# Substitutions in a minibinder against the SUVH9 SET domain

Target, the SET domain of the Arabidopsis thaliana histone-lysine N-methyltransferase family member SUVH9: NRLEVFRSLETGWGVRSLDVLHAGAFICEYAGVALTREQANILTMNGDTLVYPARFSSARWEDWGDLSQVLADFERPSYPDIPPVDFAMDVSKMRNVACYISHSTDPNVIVQFVLHDHNSLMFPRVMLFAAENIPPMTELSLDYG

Starting minibinder, 70 residues: SMTFREALRQLVEVLEREDYFIRLFDLYERLAEEKKDDPDVMKALKRIFQPAFQSLQPEFVIEYLRQILN

Here is the predicted structure of the unmutated complex.
């Protein structure tokens, strides 16, 4: 897919697709240098800017909210204890267009984590997909949390 | 037309498969097209599917969904 980075006078940097994207279509990978929590803490103390892909979207377990508007008889269940996927990405020296994607609380982009076969489980790949049908020349947005 | 409860059941069935991640997008695309004119449902779908797309251990998503369904 063809993606364009552009500068908005109102919002700063943004990304838009030159082609139509259908819901579920792969957009691109989010590139950067993956870091453990310990490595990220060291860099944060030195003032480096980091991205935390596990925080993308407000759709974490505790953020599911009240579904009673769409699900009759909804009762919030006991929250299962889920191991965190807690890693950072340094985009200061290695990056692609993804880091210029703007924020929205109603995003049209969603994230999937993908593991390499036989790879370390510390660093999943961060893959971006269309959350809905996106017309050409439409700005992409993520919920950075 | 599929109810939201039935959509969640189908999500559980998909998550139980070895190739669940590609099947997640097939299911999501169909639901998004079907529910595109209901903003409350679309918002709920995005909220429910994001943890499924981000999960490296889908059994936790399955457990949570089954509690909602039961």
């Amino acid at each position: 897919n063809r993606l364009e980075v552009f500068r908005s006078l109102e919002t700063g940097w943004g990304v838009r697709s030159l082609d139509v994207l259908h819901a579920g279509a792969f957009i691109c990978e989010y590139a950067g240098v993956a870091l453990t929590r310990e490595q990220a803490n060291i860099l944060t103390m030195n003032g480096d800017t980091l991205v935390y892909p596990a925080r993308f979207s407000s759709a974490r377990w505790e953020d599911w909210g009240d579904l009673s508007q769409v699900l009759a008889d909804f009762e919030r269940p006991s929250y299962p204890d889920i191991p965190p996927v807690d890693f950072a990405m340094d985009v200061s020296k290695m990056r692609n267009v993804a880091c210029y994607i703007s924020h929205s609380t109603d995003p049209n982009v969603i994230v999937q984590f993908v593991l390499h076969d036989h790879n370390s489980l510390m660093f999943p790949r961060v893959m971006l997909f269309a959350a809905e049908n996106i017309p050409p020349m439409t700005e992409l947005s993520l919920d950075y949390g | 037309s599929m109810t939201f409860r039935e959509a969640l059941r189908q999500l559980v069935e998909v998550l139980e498969r070895e190739d669940y991640f590609i099947r997640l997008f097939d299911l999501y695309e169909r639901l998004a097209e079907e529910k595109k004119d209901d903003p409350d449902v679309m918002k709920a779908l995005k909220r429910i599917f994001q943890p499924a797309f981000q999960s490296l251990q889908p059994e936790f998503v399955i457990e949570y969904l089954r509690q909602i369904l039961n």

The site on the target includes strand residues V109 to V114, F129 and A130, with nearby loop residues A23, G24, A131 and E132. It extends over helical W61 and W64 to a long loop region running from D66 to V85. All structures and effects on binding described here are computed, and none has been tested experimentally.

Each design is made from, and compared with, the best design so far, called the parent. Substitutions are always in the binder.

## The binder loop and helices 2 and 4

Design 1 carries L56I/V61I, and no effect on affinity is expected. The starting binder cannot be placed reliably on the target, so there are no earlier contacts to compare. In the variant, loop residue I56 rests on target V85 and L115, and I61 in helix 4 meets target W64. These nonpolar pairings bring no evident advantage, and the start remains the parent.

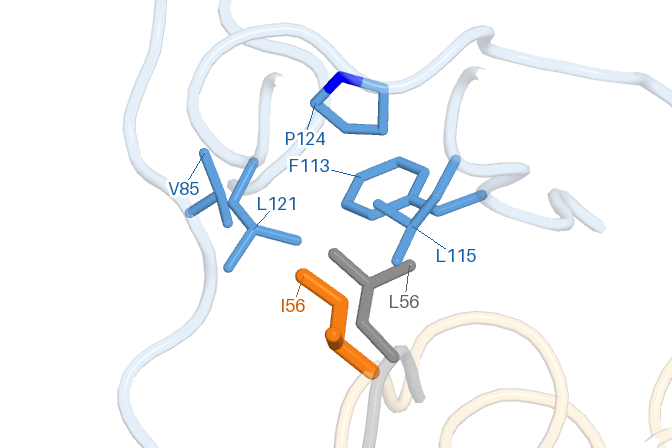
L56I near target V85, F113, L115 and P124, with the old side chain in gray, the new one in orange and target residues in blue. Throughout, dashed lines are the polar contacts of just the one model drawn; the description keeps to bonds found in a majority of the models.

Design 2, F25M/D40K, is predicted to be a far better binder than the parent. The binder now has a defined placement, with M25 in helix 2 against target G24, I110 and F129, and K40 in helix 3 against target Q69. Flexible methionine may fit the nonpolar strand surface, while lysine reverses a charge beside a target loop that contains acidic residues. Neither substitution is isolated, and both are carried forward.

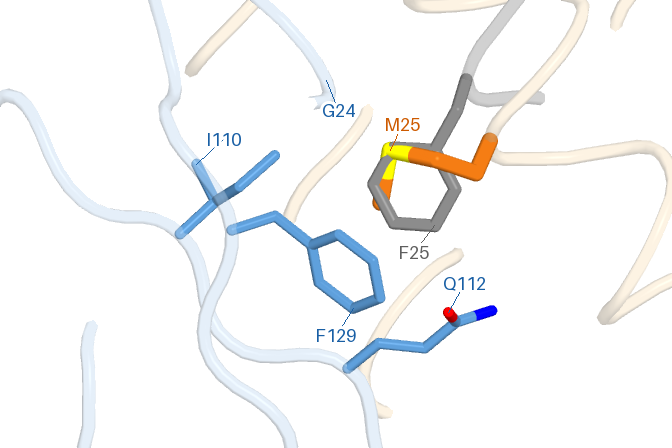
F25M with target G24, I110, Q112 and F129.

In design 3, E29R/F60Y strengthens modeled binding. In helix 2, E29 only grazes target A23, whereas R29 lies against target G24 and hydrogen-bonds to its backbone. Arginine can donate to a backbone carbonyl, which a carboxylate cannot. In helix 4, the ring at position 60 shifts from target P80 and P83 to I82 and P83. Either change could contribute, and the pair joins the parent.

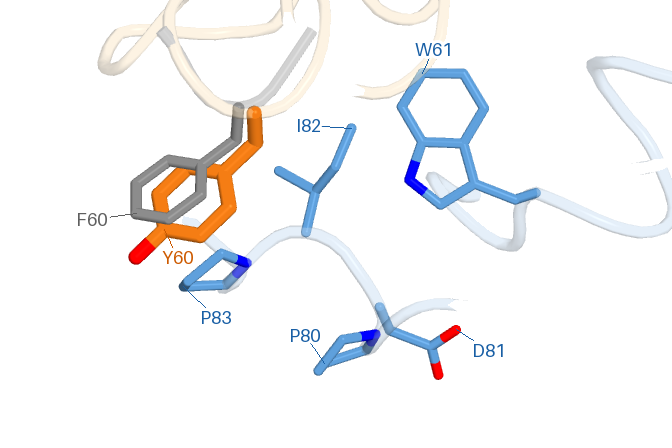
F60Y with target W61, P80, I82 and P83.

Design 4, Q50T/Y64F, can be regarded as neutral for predicted binding. In helix 3, Q50 touches target S57 and I110 and hydrogen-bonds to the V111 backbone, while the shorter T50 reaches only S57 and A59. In helix 4, F64 keeps the tyrosine's contacts with target W61 and P77 and adds W64 and G65. Gains there may offset losses along the strand. The parent is retained.

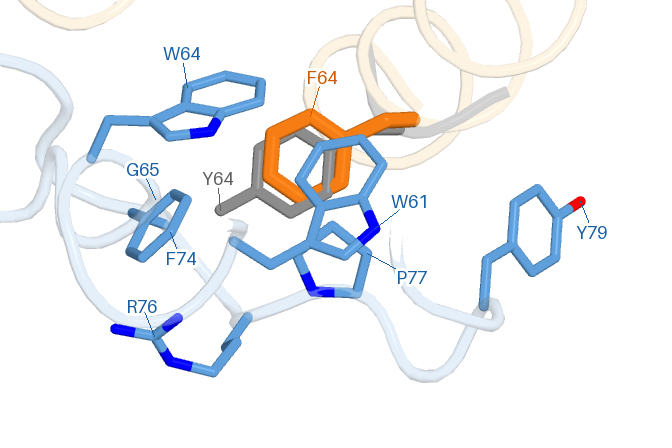
Y64F with target W61, W64, G65 and P77.

## The target strands

In design 5, F21Q appears to improve computed binding. The backbone of this helix 2 residue hydrogen-bonds to target Q112 both before and after. Glutamine adds hydrogen bonds to the backbone of target F113 and L115, which a phenyl ring cannot supply. As the only substitution, F21Q accounts for the gain, probably by satisfying exposed backbone groups, and it is kept.

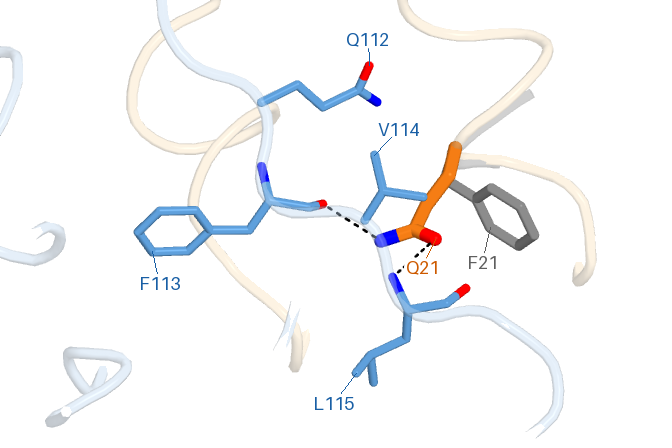
F21Q with target Q112, F113, V114 and L115.

Design 6 carries Y28F/Q50N, and the predicted effect on affinity is strongly detrimental. In helix 2, F28 still lies on target I110 and A131 but lacks the hydroxyl that bonds to the A131 backbone. N50 leaves target S57 for A59, bonding to its backbone. Binder Q21 also loses its hydrogen bonds to target Q112 and F113. Weaker anchoring of helix 2 is a plausible cause, although the substitutions cannot be separated. Neither is kept.

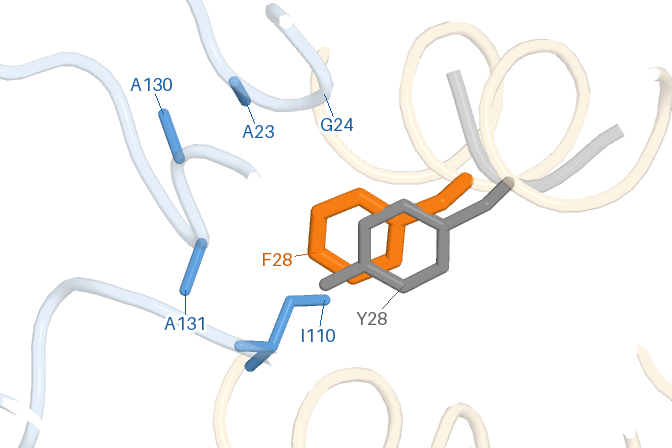
Y28F with target G24, I110 and A131.

Design 7, M25F/F53S, is expected to bind about as well as the parent. F25 keeps target F129 and exchanges G24 for I110 and Q112. In helix 3, S53 gives up the ring's contact with target I110, gains a hydrogen bond to the V111 backbone and preserves the main-chain pairing with F113. In this combination, neither methionine at 25 nor a ring at 53 seems essential. The parent stands.

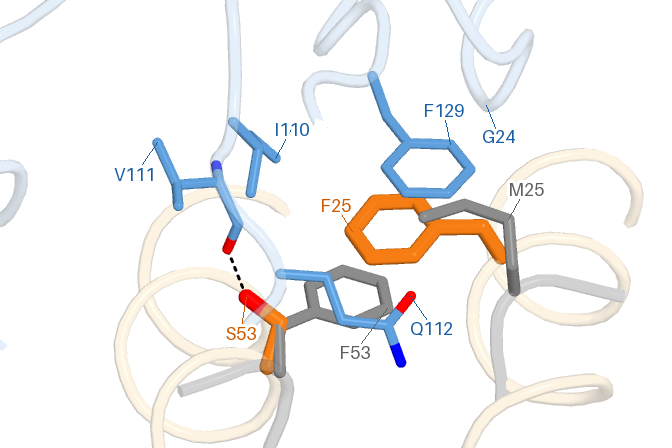
M25F and F53S with target G24, I110, V111, Q112 and F129.

## The long target loop

In design 8, S55Y/E63F leaves modeled binding essentially as it is. Binder loop residue S55 scarcely reaches target I82, whereas Y55 bonds to that residue's backbone and lies against W61, P83 and P84. Position 63 in helix 4 touches target P80 with either side chain. Binder L56 and Y60 lose contacts in the same region, perhaps canceling the gain, and the pair is not adopted.

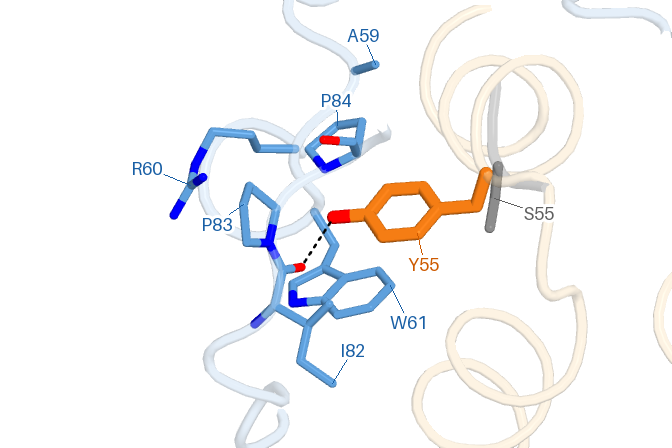
S55Y with target W61, I82, P83 and P84.

Design 9, Q57M/Q67W, amounts to a neutral change in predicted binding. M57 in the binder loop settles on target P83, which Q57 only brushes. In helix 4, W67 stays on target P77 and Y79 but loses the glutamine's hydrogen bond to the Y79 backbone. The added nonpolar surface seems to offer no net benefit, and the parent is unchanged.

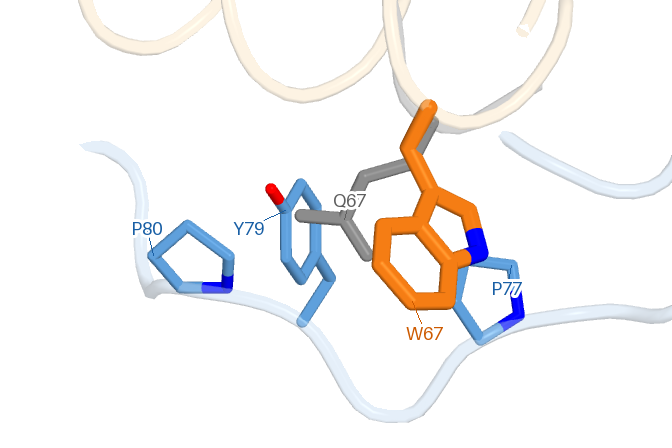
Q67W with target P77, Y79 and P80.

In design 10, P51M/I68V appears to have no effect on computed binding. M51 in helix 3 adds target W61 to the proline's contacts with W64 and I82. The smaller V68 in helix 4 holds target F74 and P77 but no longer reaches L67. Packing gained at one position may balance that lost at the other, and neither substitution is retained.

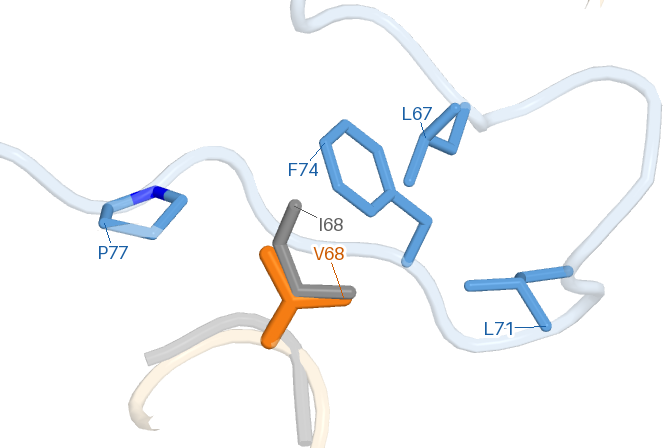
I68V with target L67, L71, F74 and P77.

Design 11 carries Y60W/I68Y, and the expected effect on affinity is slightly detrimental. W60 keeps target I82 and P83 but loses P80. Y68 retains the isoleucine's partners and adds target L71 and a hydrogen bond to the G65 backbone. However, binder E63, Y64 and Q67 lose interactions with the target loop, suggesting that the larger rings disturb the seating of helix 4. The parent is kept.

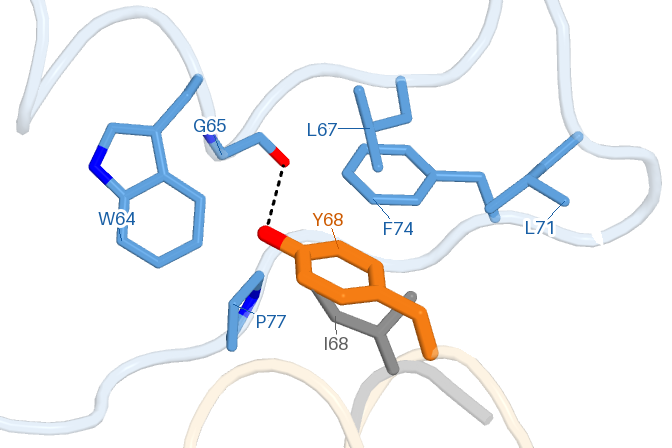
I68Y with target G65, L67, L71, F74 and P77.

## Helix 3 and its neighboring helices

Design 12, V41I/F53A, is predicted to bind better than the parent. Position 41 makes only marginal contact with target V70 as either residue. A53 loses the ring's contact with target I110 but keeps Q112 and the main-chain hydrogen bond with F113, while binder M25 now reaches I110. Removing the ring may make room for helix 2, but the contacts do not establish which substitution helps. Both are carried forward.

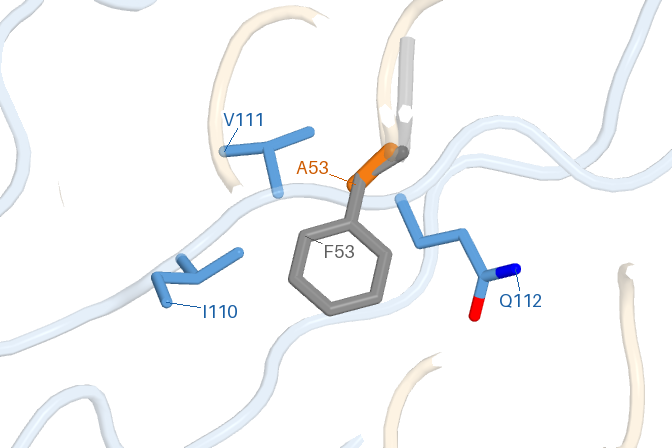
F53A with target I110, V111 and Q112.

In design 13, I41K/Q54N weakens modeled binding. K41 brings a charged side chain against nonpolar target V70. N54 retains the hydrogen bond to the target F56 backbone and adds another to S57, but it loses V111 while staying on F113. Binder M25 and Y28 also come off target I110, and binder F4 off L71. The lost packing may outweigh the new polar contacts, and the pair is dropped.

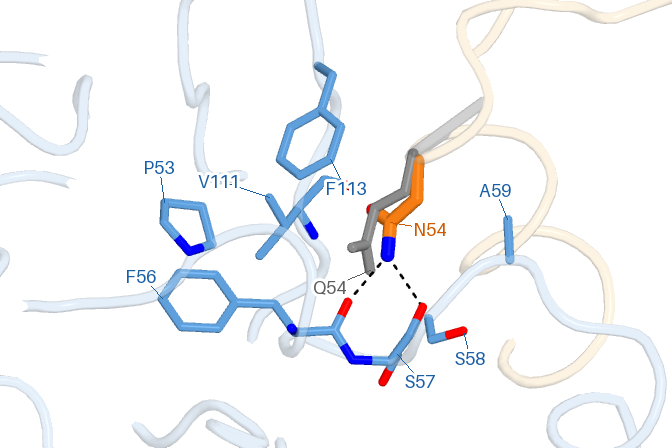
Q54N with target F56, S57, V111 and F113.

Design 14, F4L/Y64F, is best read as neutral for predicted binding. L4 in helix 1 keeps target V70 and L71 and adds L67. F64 stays on target P77 and trades W61 for W64, G65 and Y79. Binder R5, A44 and V61 lose contacts, so packing seems to be redistributed without net gain. Neither substitution is adopted.

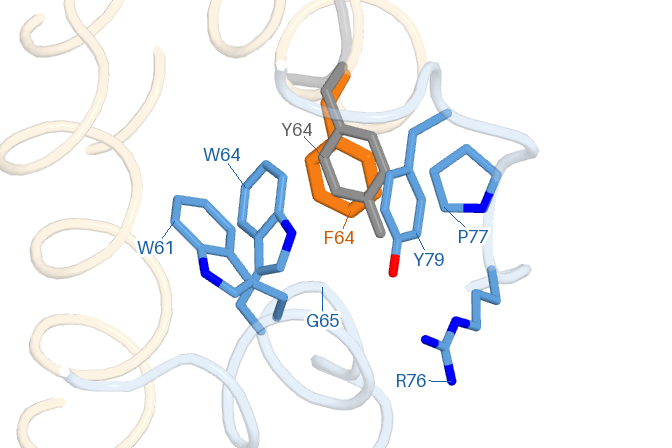
Y64F with target W61, W64, G65, P77 and Y79.

## The whole interface

The best design overall is design 12, which carries F21Q/F25M/E29R/D40K/V41I/F53A/F60Y. Its interface is modeled with confidence, and it is predicted to bind far better than the start.

Its sequence: SMTFREALRQLVEVLEREDYQIRLMDLYRRLAEEKKDDPKIMKALKRIFQPAAQSLQPEYVIEYLRQILN

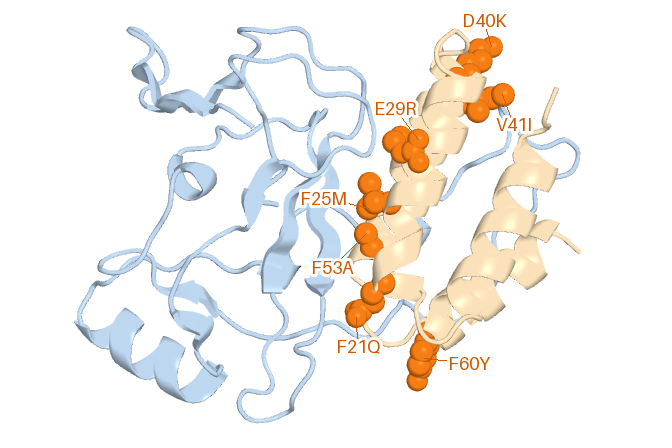
The whole final complex, with the target in pale blue, the binder in pale orange and side chains that differ from the start as orange spheres.

Along the target strands, the predictions favor hydrogen bonds to backbone combined with moderate nonpolar packing. Binder Q21 bonds to target F113, Y28 to A131, Q50 to V111 and Q54 to nearby F56. Binder position 53 pairs with target F113 through its main chain, so a small side chain suffices. A nonpolar residue at binder position 25 covers target I110 and F129, with R29 alongside on target A23. Binder K46, which is never varied, forms salt bridges with target D106 and E132.

Across the target's tryptophans and long loop, the models favor aliphatic side chains at binder positions 56, 61 and 68, aromatic rings at 60 and 64, and a hydrophobic residue at 4. Extra bulk here brings no predicted gain. The combinations to avoid are Y28F/Q50N above all, then I41K/Q54N and, more mildly, Y60W/I68Y. Each makes new local contacts in the models while losing established ones elsewhere in the interface.